How can a small helical protein grip a surface that mixes positive charges, exposed backbone and aromatic rings? Each calls for a different partner: an acid, a hydrogen-bonding group or a nonpolar side chain of suitable shape. That is the problem posed by this target, a winged helix-turn-helix domain-containing protein from Eubacteriales.

Target sequence: MSQCEKIIRYMKDFGSITTMQAFDDLDITRLSARIYDLKALGYKIKTETVKRRNRYGEKKVYFKYSLEETA

Starting minibinder, 90 residues: MKLSEKEILKIAQKAVEILREIVYYSESDPEKVKEKVKEAEKLDKILDEQPEFALSRKGILLLNLVDHAKNGMFEDLKLNVEAYREYLNQ

A model of the two together, with the target as the first chain:
Amino acid sequence: MSQCEKIIRYMKDFGSITTMQAFDDLDITRLSARIYDLKALGYKIKTETVKRRNRYGEKKVYFKYSLEETA
Amino acid sequence: MKLSEKEILKIAQKAVEILREIVYYSESDPEKVKEKVKEAEKLDKILDEQPEFALSRKGILLLNLVDHAKNGMFEDLKLNVEAYREYLNQ
């Protein structure tokens, strides 16, 4: 299964994927390059930035991608 | 050859500033963008050869931003670069 196929399945199964989830769950370090490939294949992908603080007050940043719904 | 943590941080900070310039010029100066993308790619190569950084959260996120710039995904880069800059510098 290609990296792009794994990413599509992940987004369908879980609603979205972050750069760190791609690394942790799929062993993919360059999610953004795969998102470019998916967009070139015609997928409509929404990008969001998520900022959170962990229990120690440290800021964490997430780059989040999801499949856009077509009407 | 391994770089020190201080040297890696300086290179990462330089890469962030280059990415911000790419966003700034993305709609007005395509030749400047090409020049800055080449600079960012050189720093990406250096940082990707540092495994303690390249496999860290800071490294993975930065190198993904360089990919956005390289692939012309300037809207995605614009959304993420300032938040990353704050994260890197905290």
């Amino acid at each position: 299964m290609s990296q792009c196929e794994k990413i599509i399945r992940y987004m369908k199964d879980f609603g979205s994927i972050t750069t760190m989830q791609a690394f942790d769950d799929l062993d993919i370090t360059r999610l953004s390059a795969r998102i470019y490939d998916l967009k070139a294949l015609g997928y409509k992908i929404k990008t969001e930035t998520v900022k959170r603080r962990n229990r120690y007050g440290e800021k964490k940043v997430y780059f989040k991608y999801s499949l856009e719904e077509t009407a | 050859m391994k770089l020190s943590e201080k040297e890696i941080l300086k290179i990462a900070q330089k890469a962030v500033e280059i990415l911000r310039e790419i966003v700034y010029y993305s709609e007005s100066d395509p030749e400047k963008v090409k020049e800055k993308v080449k600079e960012a790619e050189k720093l990406d190569k250096i940082l990707d050869e540092q495994p303690e950084f390249a496999l860290s959260r800071k490294g993975i996120l930065l190198l993904n931003l360089v990919d956005h710039a390289k692939n012309g995904m300037f809207e995605d880069l614009k959304l993420n670069v300032e938040a990353y800059r704050e994260y890197l510098n905290q």

All structures and outcomes here come from computing and assessing models of the interface, with nothing measured. The binder meets the target mainly through its helices 4 and 5. Each trial mutates the baseline, the best design so far, and only an improvement is carried forward.

Problem: What does E86M do in binder helix 5?

Solution: It ranks worse. Glu86 forms a salt bridge with target Lys51, whereas methionine only grazes target Lys59, and some packing elsewhere disappears. An acid probably suits these lysines better.

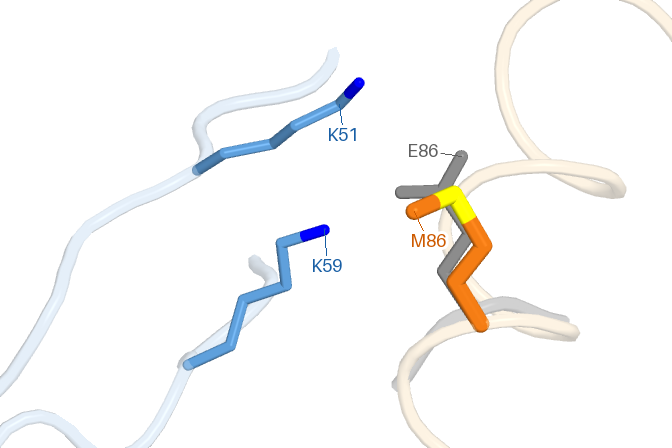
E86M near target Lys51 and Lys59, with the old side chain gray, the new one orange and target residues blue. Throughout, dashed lines are the polar contacts of just the one model drawn; only those that persist from model to model count as bonds in the text.

Problem: How does R57N fare in helix 4?

Solution: It ranks better and becomes the baseline. Asparagine keeps arginine's hydrogen bond to the target's Val61 backbone and its contact with Tyr62, giving up Met20. Binder Leu61 now reaches target Val61, and binder Asn64 and His68 reach target Phe63, though other contacts lapse. A shorter, neutral residue may let the helix settle more comfortably.

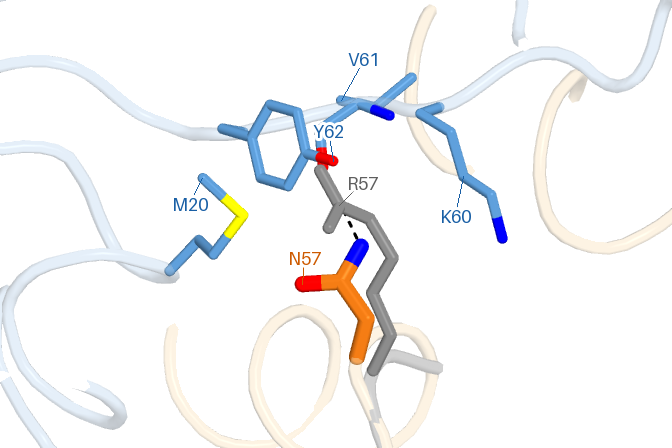
R57N with target Met20, Lys60, Val61 and Tyr62.

Problem: What follows from L65F/N80F/E86F, across helices 4 and 5?

Solution: The variant ranks far worse and cannot be placed reliably on the target. In the baseline, Leu65 and Asn80 lie against target Phe63, Asn80 bonds to target Thr49, and Glu86 pairs with target Lys59. The rings may crowd this surface while removing polar partners, but no single mutation can be blamed.

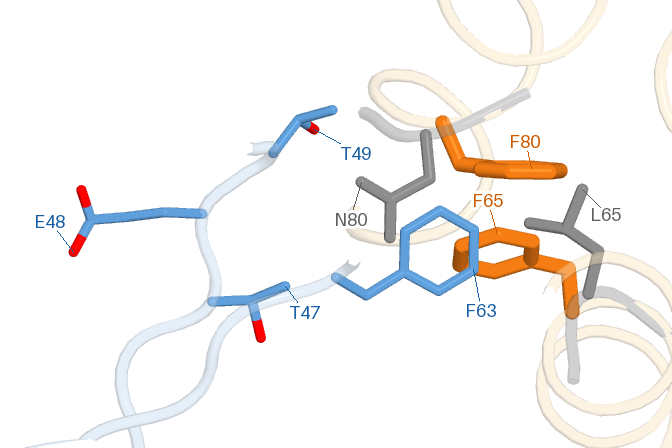
N80F and L65F laid onto the baseline pose, with target Thr47, Glu48, Thr49 and Phe63.

Problem: Where does L61F, in helix 4, leave the design?

Solution: It is a far poorer predicted binder. Leucine nestles among target Thr19, Val61 and Phe63. Phenylalanine trades Thr19 for Tyr62, while binder Asn57 and Asp76 lose their hydrogen bonds to target Val61 and Thr47. The larger ring seems to displace its neighbours.

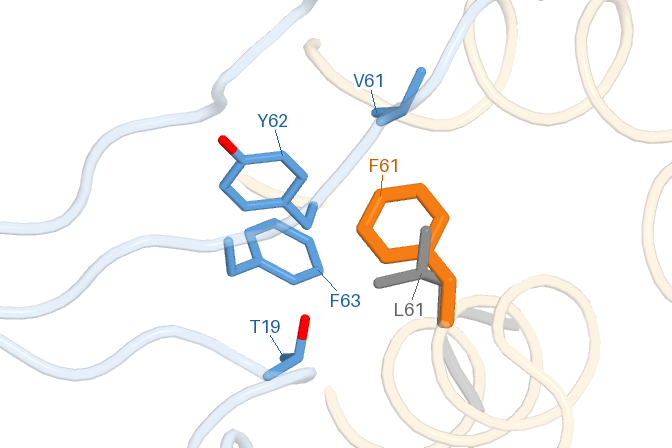
L61F with target Thr19, Val61, Tyr62 and Phe63.

Problem: How does N57S/N64D/N80M, in helices 4 and 5, compare?

Solution: It underperforms heavily in silico. Ser57 loses the bond to target Val61, and Met80 the bond to target Thr49. Asp64 holds target Ser32 and gains Thr19, but releases the backbone of Thr29 and Leu31, plausibly because a carboxylate cannot donate hydrogen bonds. Any of these losses could contribute.

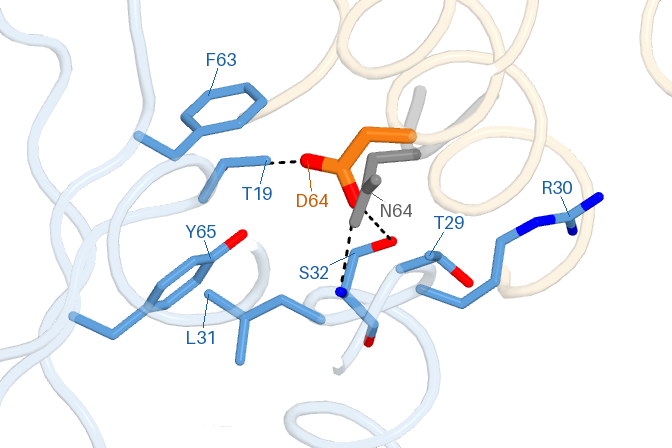
N64D with target Thr19, Thr29, Leu31 and Ser32.

Problem: What is the effect of L55F in helix 3?

Solution: The design ranks worse. Phenylalanine retains leucine's contact with target Phe23 and adds Thr29, so the contacts do not explain the decline.

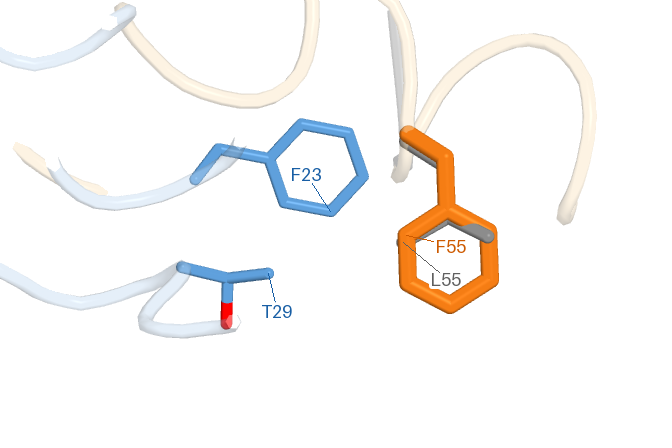
L55F with target Phe23 and Thr29.

Problem: What happens with N64L in helix 4?

Solution: It ranks far worse, and no dependable binding arrangement emerges. Asn64 hydrogen-bonds to the backbone of target Thr29, Leu31 and Ser32. Leucine is similar in size but has no amide, which suggests that this polar network anchors the binder.

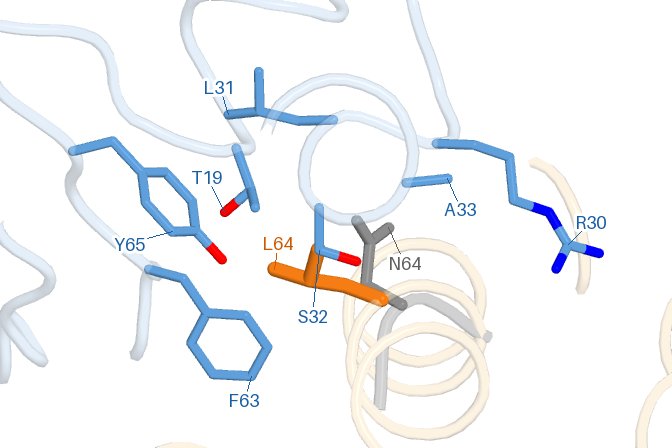
N64L laid onto the baseline pose, near target Arg30, Leu31 and Ser32.

Problem: How does L9K/E41I/N57R perform, spanning helices 1, 2 and 4?

Solution: It underperforms in silico. Binder positions 9 and 41 make no lasting target contact before or after. Arg57 adds contacts with target Met20 and the like-charged Lys60, and undoes the packing shifts seen with Asn57. That reversal is the likely cause, although the other mutations may affect the fold.

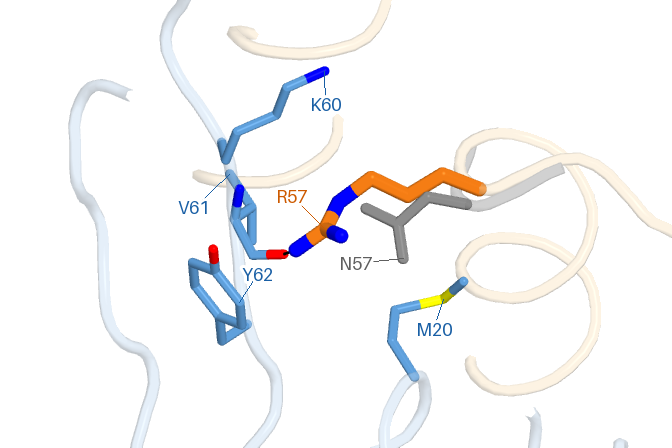
N57R with target Met20, Lys60, Val61 and Tyr62.

Problem: What comes of L79Y in helix 5?

Solution: The result is a poorer predicted binder. Leucine rests against Thr47 and Glu48 on a target strand, while tyrosine finds no consistent contact. Its long, rigid ring may not fit there.

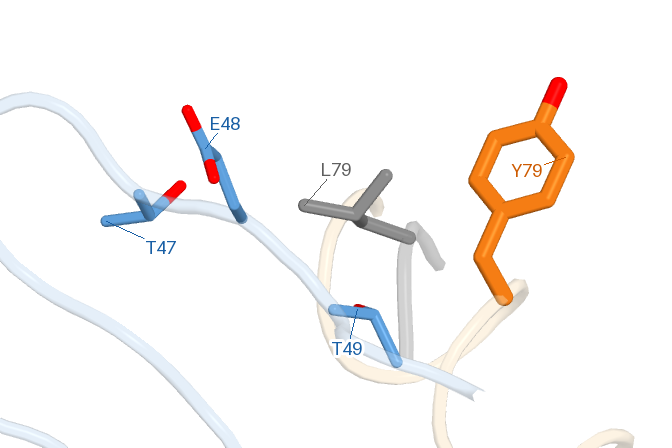
L79Y with target Thr47, Glu48 and Thr49.

Problem: How does H68D, in helix 4, rank?

Solution: It outperforms the baseline in silico and is carried forward. Histidine leans on target Phe63, whereas aspartate only brushes target Ser32. Binder Met73 gains contact with target Lys39, and binder Asn64 loses target Phe63. These contacts do not clearly explain the gain, though a negative charge may suit this basic surface.

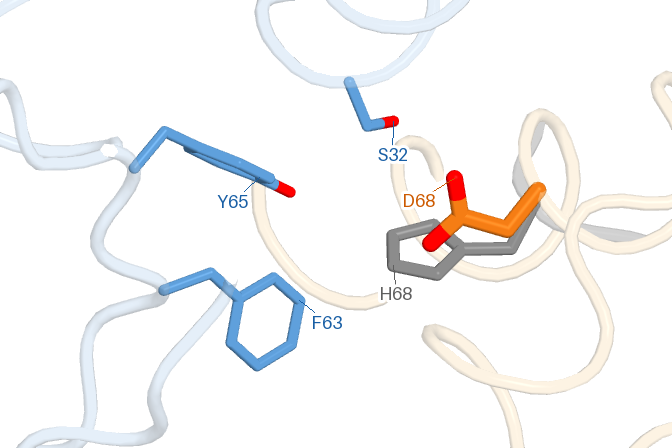
H68D with target Ser32, Phe63 and Tyr65.

Problem: What does D44E do in helix 2?

Solution: The ranking is about the same. Either acid forms a salt bridge with target Arg30, whose flexible side chain presumably accommodates both lengths. The baseline keeps Asp44.

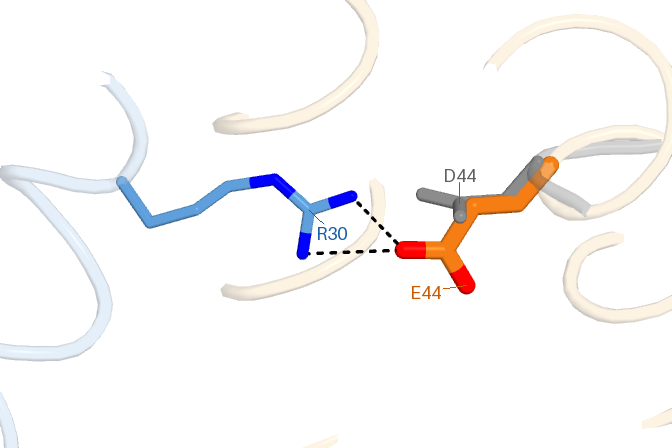
D44E with target Arg30.

Problem: How does N57E/I60M/N64S fare along helix 4?

Solution: It is a far poorer predicted binder. Glu57 pairs with target Lys60 but drops the Val61 backbone bond, and Met60 extends from target Phe23 to Met20 and Thr29. Ser64 keeps only the bond from its own backbone to target Ser32. Losing the asparagine network is a plausible cause, though this trial does not isolate it.

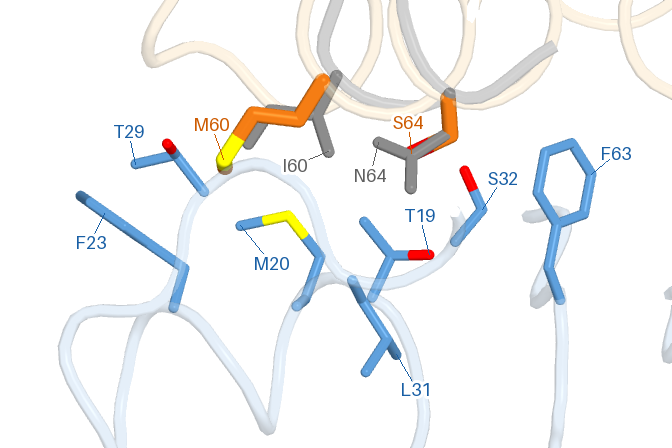
N64S and I60M with target Met20, Phe23, Thr29, Leu31 and Ser32.

Problem: What is the effect of D48E in helix 2?

Solution: It ranks roughly level with the baseline, which stays as it is. Glutamate preserves aspartate's salt bridge to target Arg30, so the extra length appears to matter little by itself.

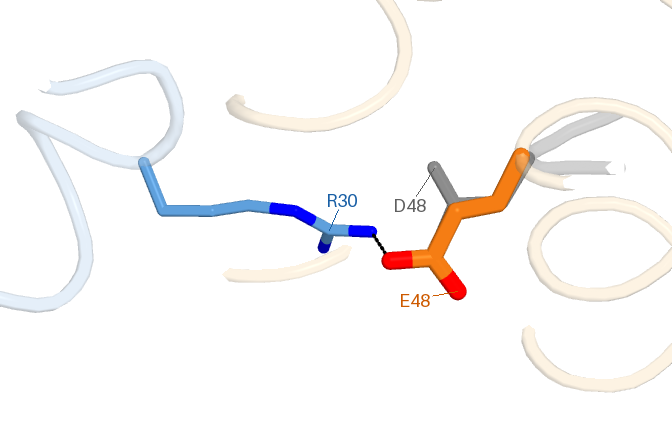
D48E with target Arg30.

Problem: What happens with E75D in helix 5?

Solution: Predicted binding is essentially unchanged, and Glu75 stays. Neither acid engages the target steadily, and binder Met73 loses its contact with target Lys39 at no evident cost.

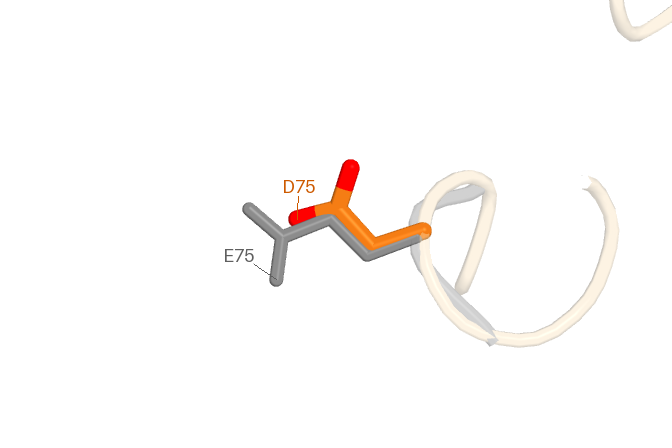
E75D, with no target residue close enough to draw.

Problem: How does D44E/D48E/P51G, in helices 2 and 3, compare?

Solution: It ranks better, and all three mutations enter the baseline. Both acids still pair with target Arg30, and binder position 51 has no stable target contact either way. Binder Asn64 regains target Phe63, while binder Asp67 loses its packing against Arg30 and binder Lys70 brings a like charge near it. Neither acid swap helps alone, so glycine may relax helix 3 or the mutations may cooperate; P51G is not tested separately.

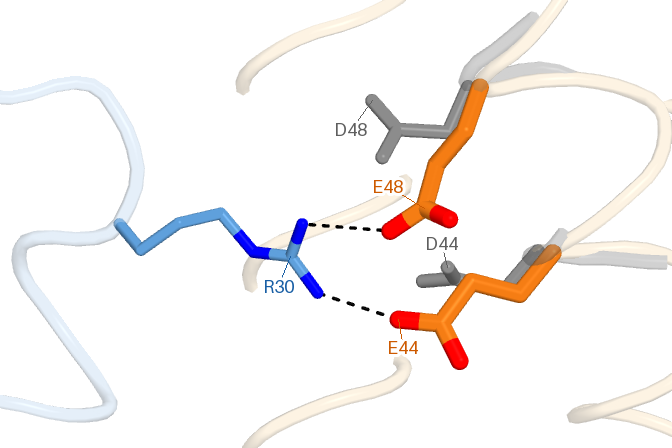
D44E and D48E with target Arg30.

Problem: Where does D76Q, in helix 5, leave the design?

Solution: It ranks worse. Glutamine keeps the hydrogen bond to target Thr47, but the salt bridge to target Lys39 becomes a hydrogen bond, and binder Asn64 slips off target Phe63. The charge probably matters here.

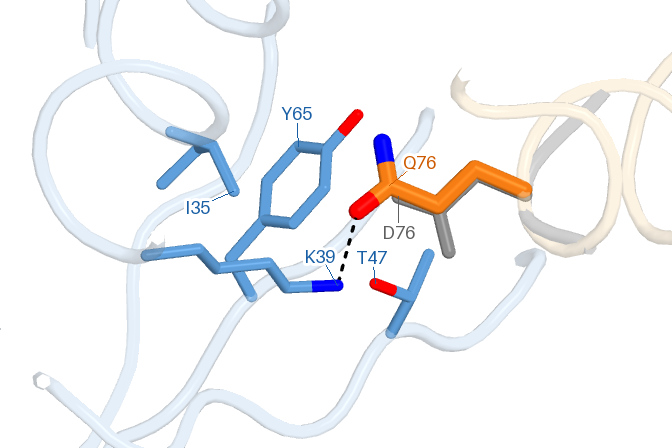
D76Q with target Ile35, Lys39, Thr47 and Tyr65.

Problem: What follows from L65V/D76Q/Q90W, in helices 4 and 5 and the tail?

Solution: The variant underperforms by a wide margin in silico. Val65 still touches target Phe63, Gln76 again forfeits the salt bridge, and Trp90 swaps a bond to the target's Lys59 backbone for broader packing. Binder Asn64 and Asn80 also lose hydrogen bonds to target Ser32 and Thr49. The new contacts apparently fail to repay these losses, and D76Q alone does not account for so large a drop.

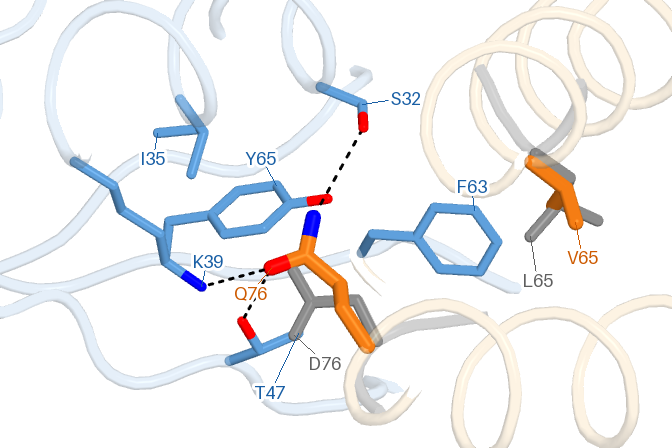
D76Q and L65V with target Ser32, Lys39, Thr47, Phe63 and Tyr65.

Problem: How does N64R perform in helix 4?

Solution: It ranks far worse, leaving the binder's placement uncertain. Arginine can donate hydrogen bonds, but is probably too long to meet the backbone of target Thr29, Leu31 and Ser32 as asparagine does.

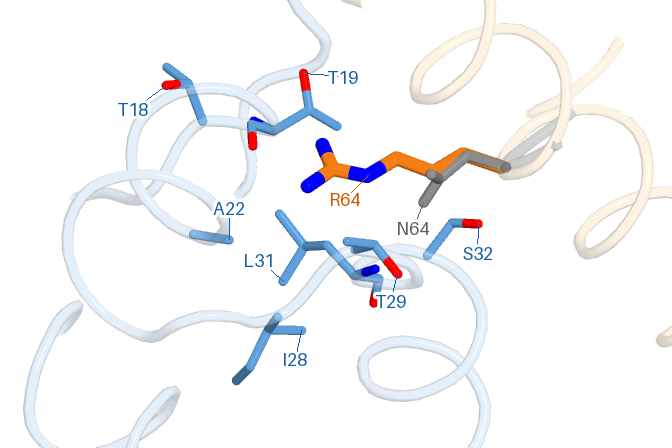
N64R laid onto the baseline pose, near target Thr19, Thr29, Leu31 and Ser32.

The best design carries D44E/D48E/P51G/R57N/H68D. It is a far better predicted binder than the starting design, and its interface is modelled with confidence.

Final sequence: MKLSEKEILKIAQKAVEILREIVYYSESDPEKVKEKVKEAEKLEKILEEQGEFALSNKGILLLNLVDDAKNGMFEDLKLNVEAYREYLNQ

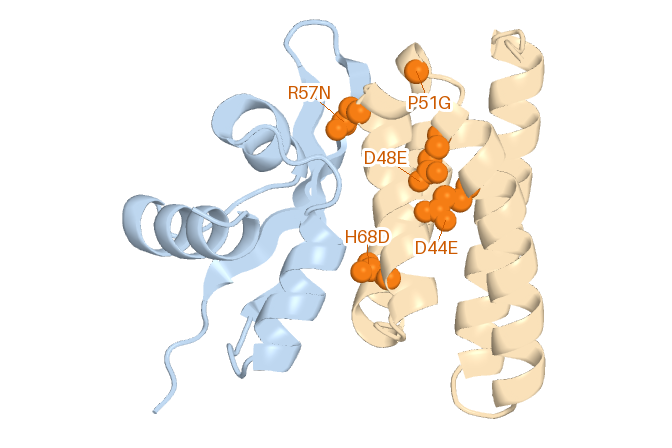
The final complex, with the target pale blue, the binder pale orange and the mutated side chains as orange spheres.

What, then, does this target want? The predictions favor above all a compact amide at binder position 64, bonded to the backbone of target Thr29, Leu31 and Ser32; every variant replacing Asn64 ranks far worse. They prefer asparagine to arginine at position 57, against the target's Val61 backbone. They also favor acids: at binder positions 44 and 48 facing target Arg30, at 76 facing Lys39, at 86 near Lys51 and Lys59, and at 68, where aspartate hydrogen-bonds to target Ser32 in the final model.

For nonpolar contacts, the predictions favor leucine at binder positions 55, 61 and 79, where each aromatic replacement ranks worse. Binder Leu65 and Asn80 look worth keeping beside target Phe63, although they are changed only in combinations. The changes to avoid are enlarging those leucines, neutralizing Asp76 or Glu86, and trading hydrogen bonds to the target's backbone for extra bulk.